Biochemist: The target is a RING-type domain-containing protein from Bacteroidota: MLEIRPNCEHCNKDLPYNSEEAMICSFECTYCKECALELFENVCPSCSGNFIQRPIRPSFHLKKYPVSKERVFIPKNKNLTKQNTETYKNILPIKR

The starting nanobody, numbered sequentially along its chain, is: EVQLVESGGGLVQAGGSLRLSCVASGITLSKYTNAWYRQPPGNERDWVATILRKNRNYADSVKGRFTVSRDNAKNTLYLQMNSLEPEDTATYYCWDYEYDIWGQGTLVTVSS

Predicted structure:
Amino acid sequence: MLEIRPNCEHCNKDLPYNSEEAMICSFECTYCKECALELFENVCPSCSGNFIQRPIRPSFHLKKYPVSKERVFIPKNKNLTKQNTETYKNILPIKR
Amino acid sequence: EVQLVESGGGLVQAGGSLRLSCVASGITLSKYTNAWYRQPPGNERDWVATILRKNRNYADSVKGRFTVSRDNAKNTLYLQMNSLEPEDTATYYCWDYEYDIWGQGTLVTVSS
Repeated sequence: MLEIRPNCEHCNKDLPYNSEEAMICSFECTYCKECALELFENVCPSCSGNFIQRPIRPSFHLKKYPVSKERVFIPKNKNLTKQNTETYKNILPIKR
Repeated sequence: EVQLVESGGGLVQAGGSLRLSCVASGITLSKYTNAWYRQPPGNERDWVATILRKNRNYADSVKGRFTVSRDNAKNTLYLQMNSLEPEDTATYYCWDYEYDIWGQGTLVTVSS
């Protein structure tokens, strides 16, 4: 089941279930739109995959299927990300 | 040489205000992520606030009382701290994403 995580891993912005700013990679690492698309240039710092906007779970399902409460806050820095970003940012996700 | 230098700390009574400054040299702050952290006496360094181009995010303990900003002309990061409480007592550090560097810190002491 898609895990709806509470925050951006880089900047700690709150990303509630209905946020239009939440971006996920294929391993469900969660970042805000600014971090994922502008800072990381659509290259996930962990898996090198692209990001997609997280789908919104309808609120009437949240009682039975609640959001995750696990807060992951691990800011990145450019030394950790620059080679990965430069390698993949100009390669279409399907070709990575 | 790339440096971050914090200033503006001091002794203030509870309910008071301070503005911290972090002056950068050798880098341009406006490009990337900057953050404020604080280290209370005898404790680990805690996150306070993060600033990006568009977004500003705050620890729950400081929301509504602290404001992070940048002045591009002065290449300076600011932390405006209002309604200070004794638990805000700490050494405050600024941090830069691009170079992964910290300043040496500025001490804030809030007396009751």

Structural biologist: All structures and outcomes here are computed predictions, untested by experiment.

Biochemist: In the nanobody's CDR2, Leu52 packs against target Cys11 and Glu34. What does Leu52→Asp do?

Structural biologist: It is predicted to diminish binding sharply, and no reliable pose emerges. Aspartate probably removes useful hydrophobic packing while putting a negative charge beside Glu34.

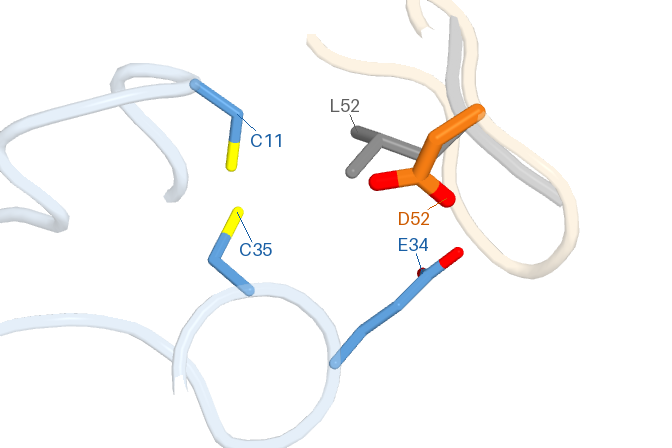
Leu52→Asp overlaid on the earlier pose near Cys11 and Glu34, with the old side chain gray, the new orange and target residues blue. Here and below, any dashes link polar atoms that lie close in one sampled model; only those that persist from model to model count as bonds in the text.

Biochemist: Next come Tyr32→Trp, Tyr97→Leu and Asp100→Asn. Tyr32 touches target Leu39 and Lys78, Tyr97 lies against target His10, Leu39 and Lys76 through Lys78, and Asp100 hydrogen-bonds to target Asn77.

Structural biologist: This mutant is far inferior by the score. Its placement is uncertain, so the contacts cannot single out a cause.

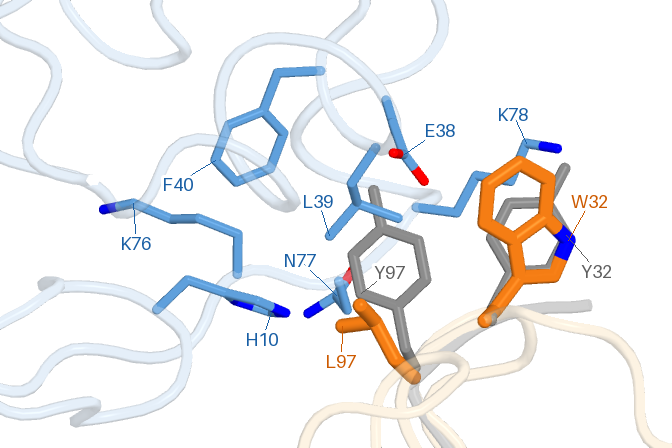
Tyr97→Leu and Tyr32→Trp overlaid on the earlier pose, near target His10, Leu39 and Lys78.

Biochemist: And Arg53→Ser? That CDR2 arginine hydrogen-bonds to target Glu34 through its backbone.

Structural biologist: It is expected to enhance affinity and becomes the best design so far. Serine keeps the backbone bond, so the long side chain seems dispensable, though the contacts don't explain the gain.

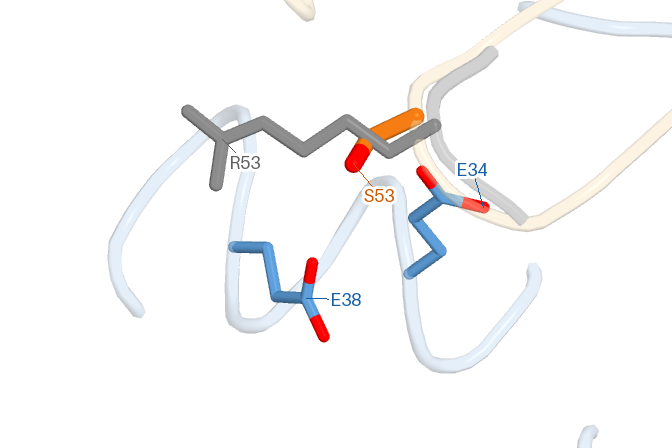
Arg53→Ser beside target Glu34 and Glu38.

Biochemist: With Ser53 in place, what about Thr33→Met and Tyr97→Arg? Thr33, in CDR1, packs against and hydrogen-bonds to target His10, which Tyr97 in CDR3 also touches.

Structural biologist: Predicted binding falls steeply, with no dependable pose. Methionine lacks threonine's hydroxyl and arginine brings positive charge near target lysines, so either could contribute.

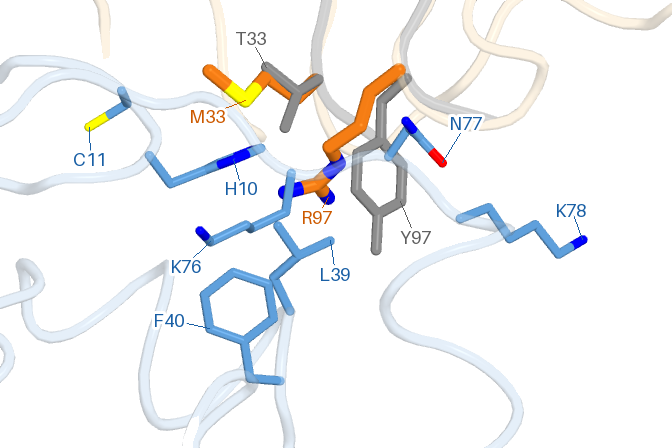
Tyr97→Arg and Thr33→Met overlaid on the earlier pose, near target His10, Lys76 and Lys78.

Biochemist: Take Thr50→Val, Asn55→Phe and Asn57→Gln, all in CDR2. Thr50 rests on target Cys11, Asn55 hydrogen-bonds to target Lys13 and Glu34, and Asn57 lies against Lys13.

Structural biologist: Expected affinity is greatly reduced, and the nanobody finds no convincing position. A bulky ring at 55 may suit those charged neighbors poorly, but that mutation isn't isolated.

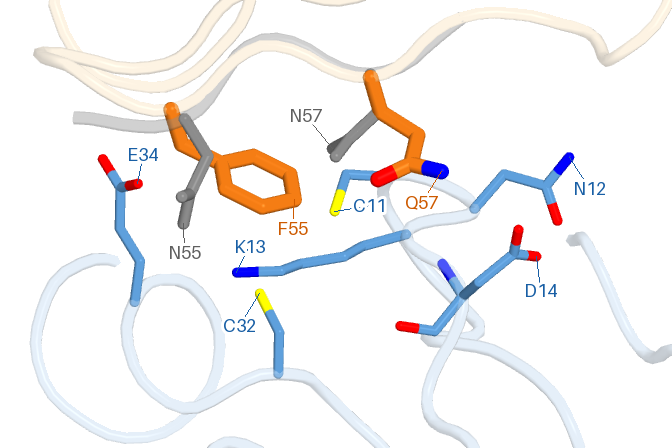
Asn55→Phe and Asn57→Gln overlaid on the earlier pose, near target Lys13 and Glu34.

Biochemist: How about Thr33→Gly with Ser53→Arg, at the residues bonded to target His10 and Glu34, respectively?

Structural biologist: The pair is inferior by the score. Arg53 forms a salt bridge with target Glu38, but Gly33 makes no lasting contact. Losing the hold on His10 may cost something, although arginine was already the less favored residue at 53.

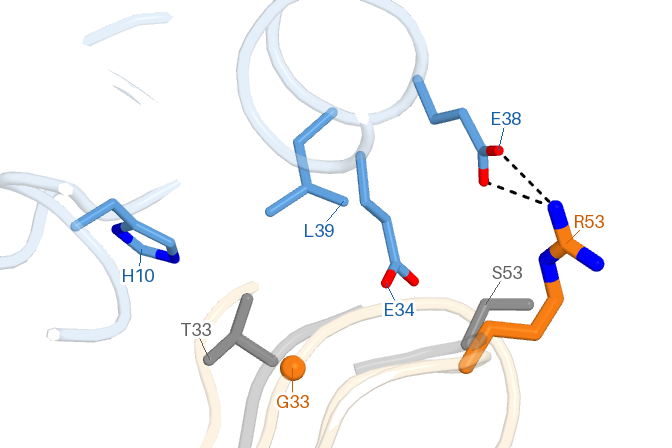
Ser53→Arg and Thr33→Gly with target His10, Glu34 and Glu38.

Biochemist: Now Thr33→Arg, Tyr97→Phe and Asp100→Ile. The originals hydrogen-bond through their side chains to target His10, Thr81 and Asn77, respectively.

Structural biologist: These are predicted to diminish binding severely, leaving no trustworthy pose. Phenylalanine and isoleucine cannot make those bonds, and arginine may crowd His10; their separate effects are unknown.

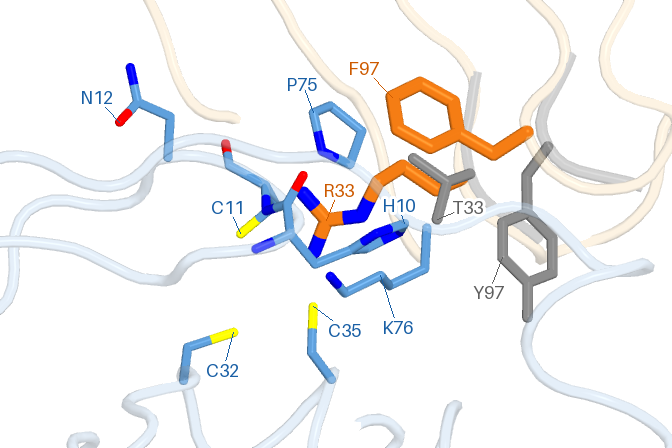
Tyr97→Phe and Thr33→Arg overlaid on the earlier pose, near target His10, Cys11 and Pro75.

Biochemist: What of Asn55→Gly, Tyr97→Val and Glu98→Asp? Asn55 bonds to target Lys13 and Glu34, Tyr97 has its broad footprint, and Glu98 forms a salt bridge with target Lys78.

Structural biologist: Together they are predicted to boost binding, giving a new best design so far. Gly55 keeps the backbone bond to Glu34. Val97 packs on target Pro75, as does the nanobody's Trp95, while Asp98 hydrogen-bonds to target Asn77, Lys78 and Asn79. Shorter side chains may let CDR3 settle differently against this loop, though no single mutation can take the credit.

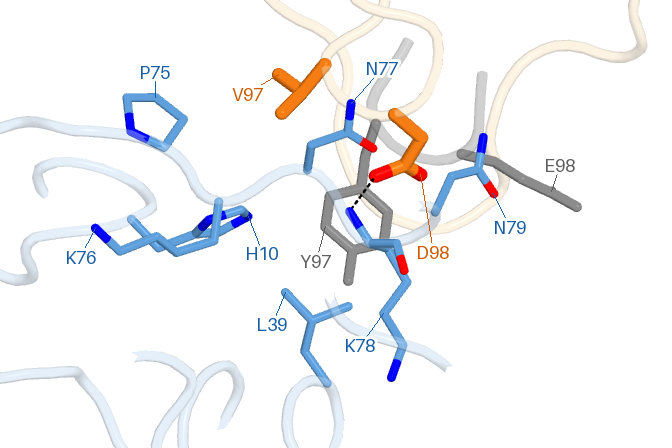
Tyr97→Val and Glu98→Asp with target Pro75, Asn77, Lys78 and Asn79.

Biochemist: Building on that, consider Thr50→Ala and Leu52→Ile. Both originals touch target Cys11, and Leu52 also meets target Glu34 and Cys35.

Structural biologist: By the score this is much inferior, and no pose is credible. Shrinking one side chain and moving the other's branch point may spoil the fit around Cys11.

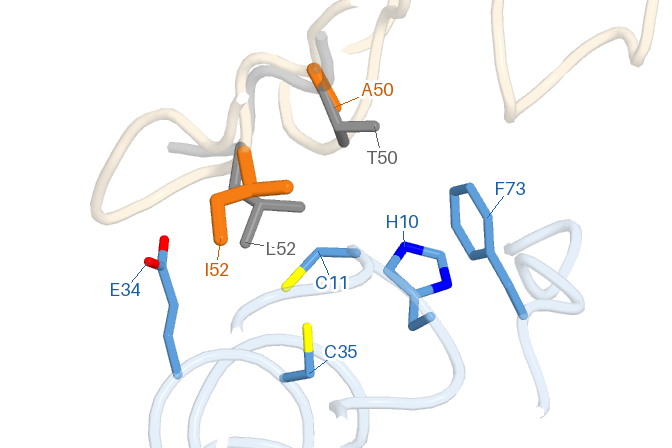
Leu52→Ile and Thr50→Ala overlaid on the earlier pose, near target Cys11, Glu34 and Cys35.

Biochemist: Then Thr50→Phe, Ser53→Lys and Val97→Leu, whose present partners are target Cys11, Glu34 and Pro75, in that order?

Structural biologist: They are expected to reduce affinity substantially. Phe50 spreads over target His10, Cys11, Phe73 and Pro75, Lys53 keeps the backbone bond, and Leu97 extends to target Lys76 and Asn77. However, the nanobody's Thr33 stops packing on His10, so the added bulk may disturb a better fit.

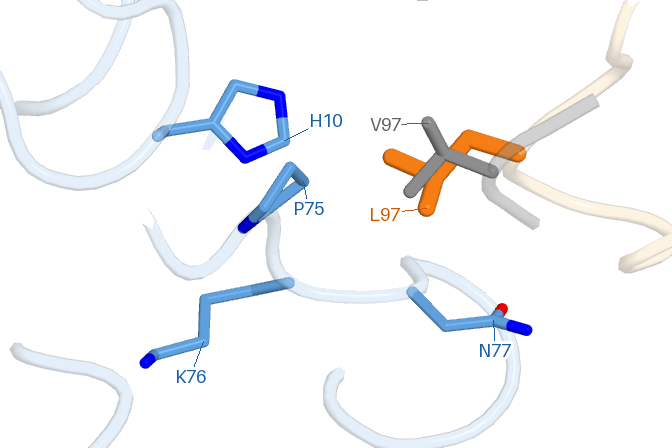
Val97→Leu with target His10, Pro75, Lys76 and Asn77.

Biochemist: Suppose we combine Thr33→Ser, Val97→Tyr and Asp98→Glu, changing the contacts with target His10, Pro75 and Asn77 through Asn79.

Structural biologist: That is predicted to diminish binding. Ser33 still holds His10, and Tyr97 and Glu98 regain their earlier contacts, but the nanobody's Lys54 loses its salt bridge to target Glu38. A broader CDR3 footprint apparently need not be a better one.

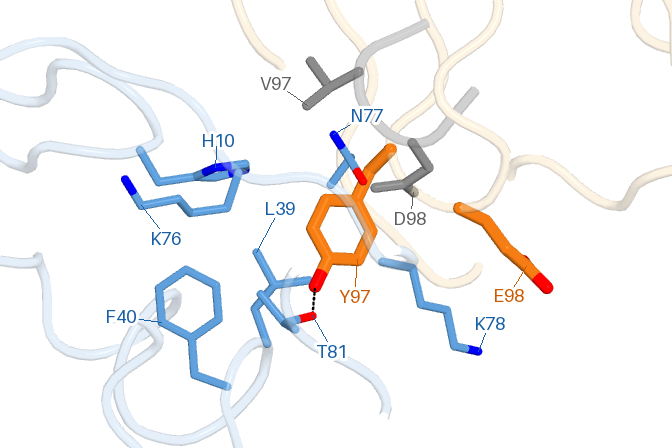
Val97→Tyr and Asp98→Glu with target His10, Leu39, Lys78 and Thr81.

Biochemist: What happens with Tyr32→Phe, Ser53→Tyr and Asn57→Tyr? Tyr32 leans on target Leu39, Ser53 bonds to target Glu34, and Asn57 rests on target Lys13.

Structural biologist: Expected affinity drops a long way, with no settled pose. The new CDR2 rings might be too bulky, but no contacts confirm this.

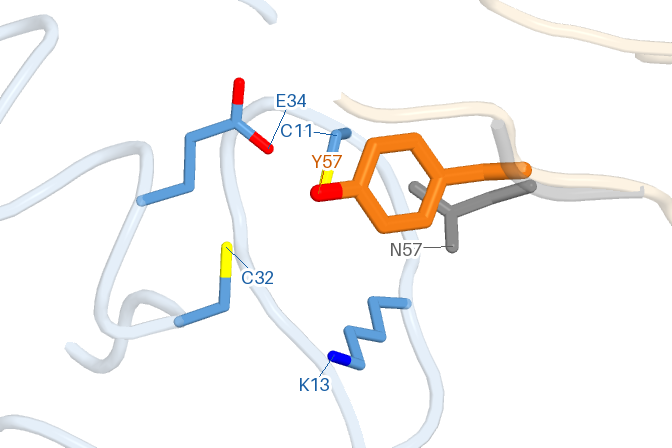
Asn57→Tyr overlaid on the earlier pose, near target Cys11, Lys13 and Glu34.

Biochemist: And Thr33→Gly with Val97→Leu, where the current residues pack on target His10 and Pro75?

Structural biologist: The mutant is markedly inferior by the score and cannot be placed reliably. Glycine has no side chain to offer His10, and leucine may fit less well than valine; both have appeared in other unfavorable combinations.

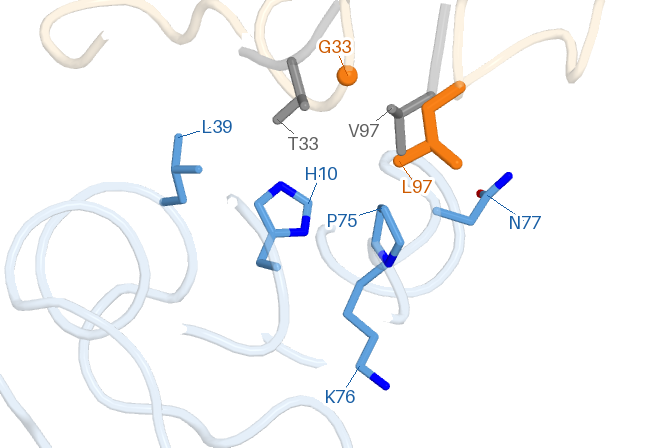
Val97→Leu and Thr33→Gly with target His10, Pro75 and Asn77.

Biochemist: Next are Ser53→Lys and Asp98→Leu. Ser53 has its backbone bond to target Glu34, and Asp98 bonds along target Asn77 through Asn79.

Structural biologist: A large loss of binding is predicted, and the pose is uncertain. Leucine cannot replace the carboxylate's bond to the Lys78 backbone, which is plausibly part of the reason.

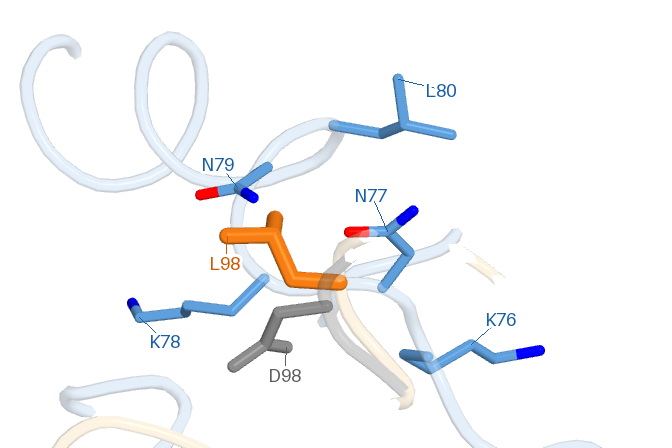
Asp98→Leu overlaid on the earlier pose, near target Asn77, Lys78 and Asn79.

Biochemist: How do Thr33→Gln and Asn57→Tyr fare, at the contacts with target His10 and Lys13?

Structural biologist: They are expected to reduce affinity greatly, and no clear binding arrangement appears. Both enlarge compact polar residues, so crowding is a possible cause.

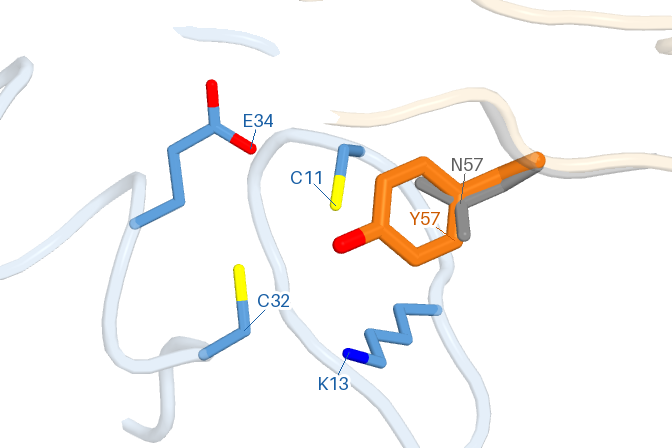
Asn57→Tyr overlaid on the earlier pose, beside target Cys11 and Lys13.

Biochemist: What about Thr33→Glu with Val97→Tyr and Asp98→Glu, again facing target His10, Pro75 and Asn77 through Asn79?

Structural biologist: This is far inferior by the score. Glu33 bonds to His10 and the earlier CDR3 contacts return, but the nanobody's Thr50 and Leu52 lose their packing on target Cys11 and Cys35, respectively. The otherwise identical Ser33 mutant suffers less, suggesting that position 33 prefers a small hydroxyl side chain to a long acidic one.

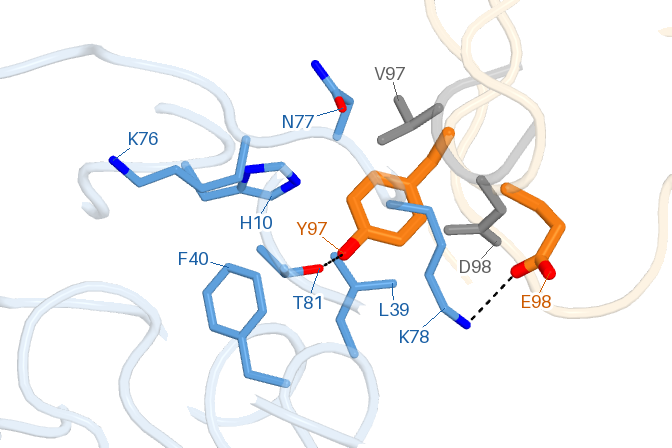
Val97→Tyr and Asp98→Glu near target His10, Leu39 and Lys78, with the old binder overlaid on the new pose.

Biochemist: Consider Asn57→Asp and Asp98→Tyr. Asn57 sits against target Lys13, and Asp98 against target Lys78.

Structural biologist: Predicted binding is much diminished, without a reliable pose. Aspartate might seem a good partner for Lys13, but any benefit may be outweighed by replacing the small acid at 98 with a ring.

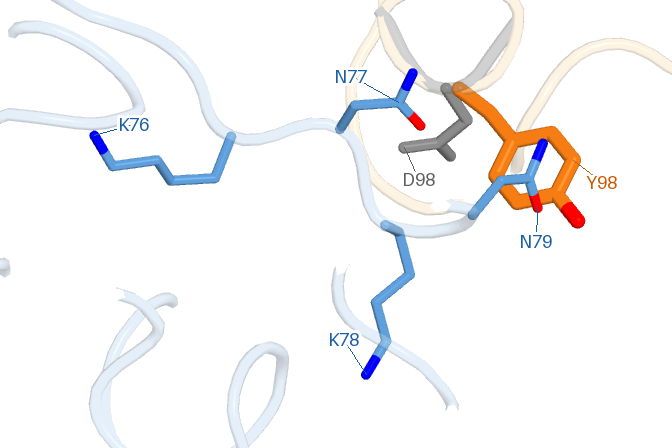
Asp98→Tyr overlaid on the earlier pose, near target Asn77, Lys78 and Asn79.

Biochemist: And Leu52→Ala alone? The leucine lies against target Cys11, Glu34 and Cys35.

Structural biologist: Affinity is expected to fall sharply. The nanobody adopts a different pose, with Ala52 against target Phe73. Since aspartate is also strongly disfavored here, leucine's hydrophobic bulk probably helps anchor the orientation.

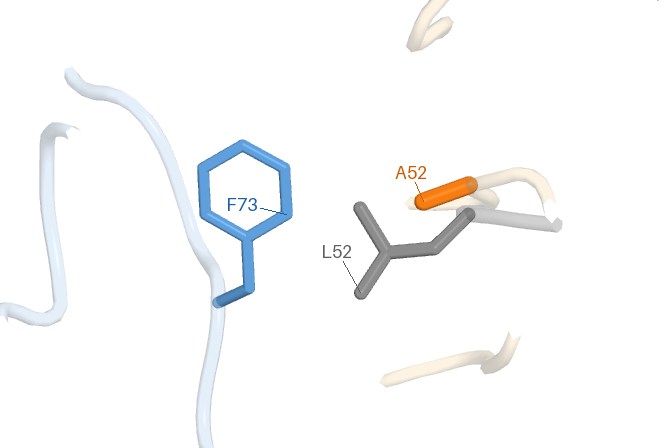
Leu52→Ala near target Phe73, with the old binder overlaid on the new pose.

Biochemist: What do Tyr32→His and Tyr99→Phe do? Tyr32 packs on target Leu39, while Tyr99 in CDR3 only grazes target Asn77 and Asn79.

Structural biologist: The mutant is superior by the score and is carried forward. His32 has no persistent target contact, and Phe99 just brushes Asn79. The nanobody's Asp98 now pairs backbone to backbone with target Lys78, giving up its earlier bonds to Asn77 and Lys78, and its Asp100 packs on Asn77. The benefit may be indirect; the contacts don't clearly account for it.

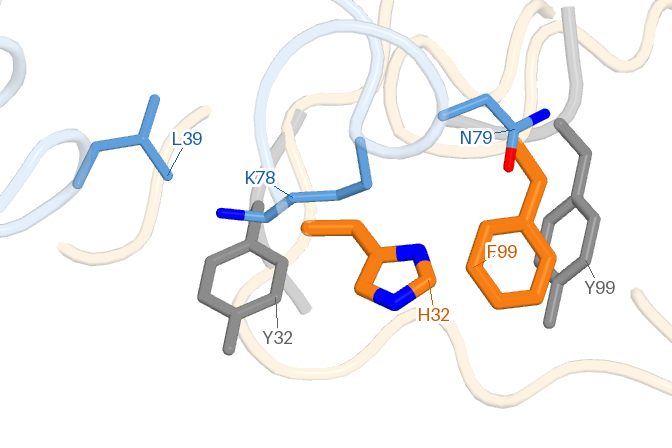
Tyr99→Phe and Tyr32→His with target Leu39, Lys78 and Asn79.

Biochemist: Which design comes out best overall?

Structural biologist: That last mutant, carrying Tyr32→His, Arg53→Ser, Asn55→Gly, Tyr97→Val, Glu98→Asp and Tyr99→Phe. It is far superior to the start by the score, with a confidently predicted interface: EVQLVESGGGLVQAGGSLRLSCVASGITLSKHTNAWYRQPPGNERDWVATILSKGRNYADSVKGRFTVSRDNAKNTLYLQMNSLEPEDTATYYCWDVDFDIWGQGTLVTVSS

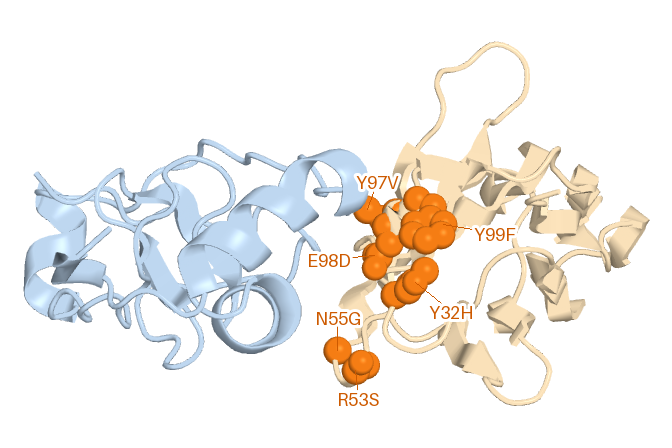
The final complex, with the target pale blue, the nanobody pale orange and side chains differing from the start as orange spheres.

Biochemist: So what does this target want from a binder?

Structural biologist: The predictions favor leucine at binder position 52, against target Cys11 and Glu34, and compact polar residues nearby: Thr33 on target His10, Thr50 on Cys11 and Asn57 on target Lys13. Binder positions 53 to 55 offer backbone bonds to Glu34, so serine and glycine suffice at either end. Binder Lys54 and framework Lys63 pair with target Glu38 and Asp14, and framework Trp47 covers target Asn12 and Phe73, though none of those binder residues is varied here.

In CDR3, the predictions favor Trp95 and a small hydrophobic Val97 on target Pro75, with the short, acidic Asp98 against target Lys78. They disfavor shrinking Leu52 or making it acidic and, on evidence from combined mutations, removing or lengthening the side chain at 33 or adding bulk at 50, 57 or 98. Extra contacts alone are a poor guide to predicted affinity.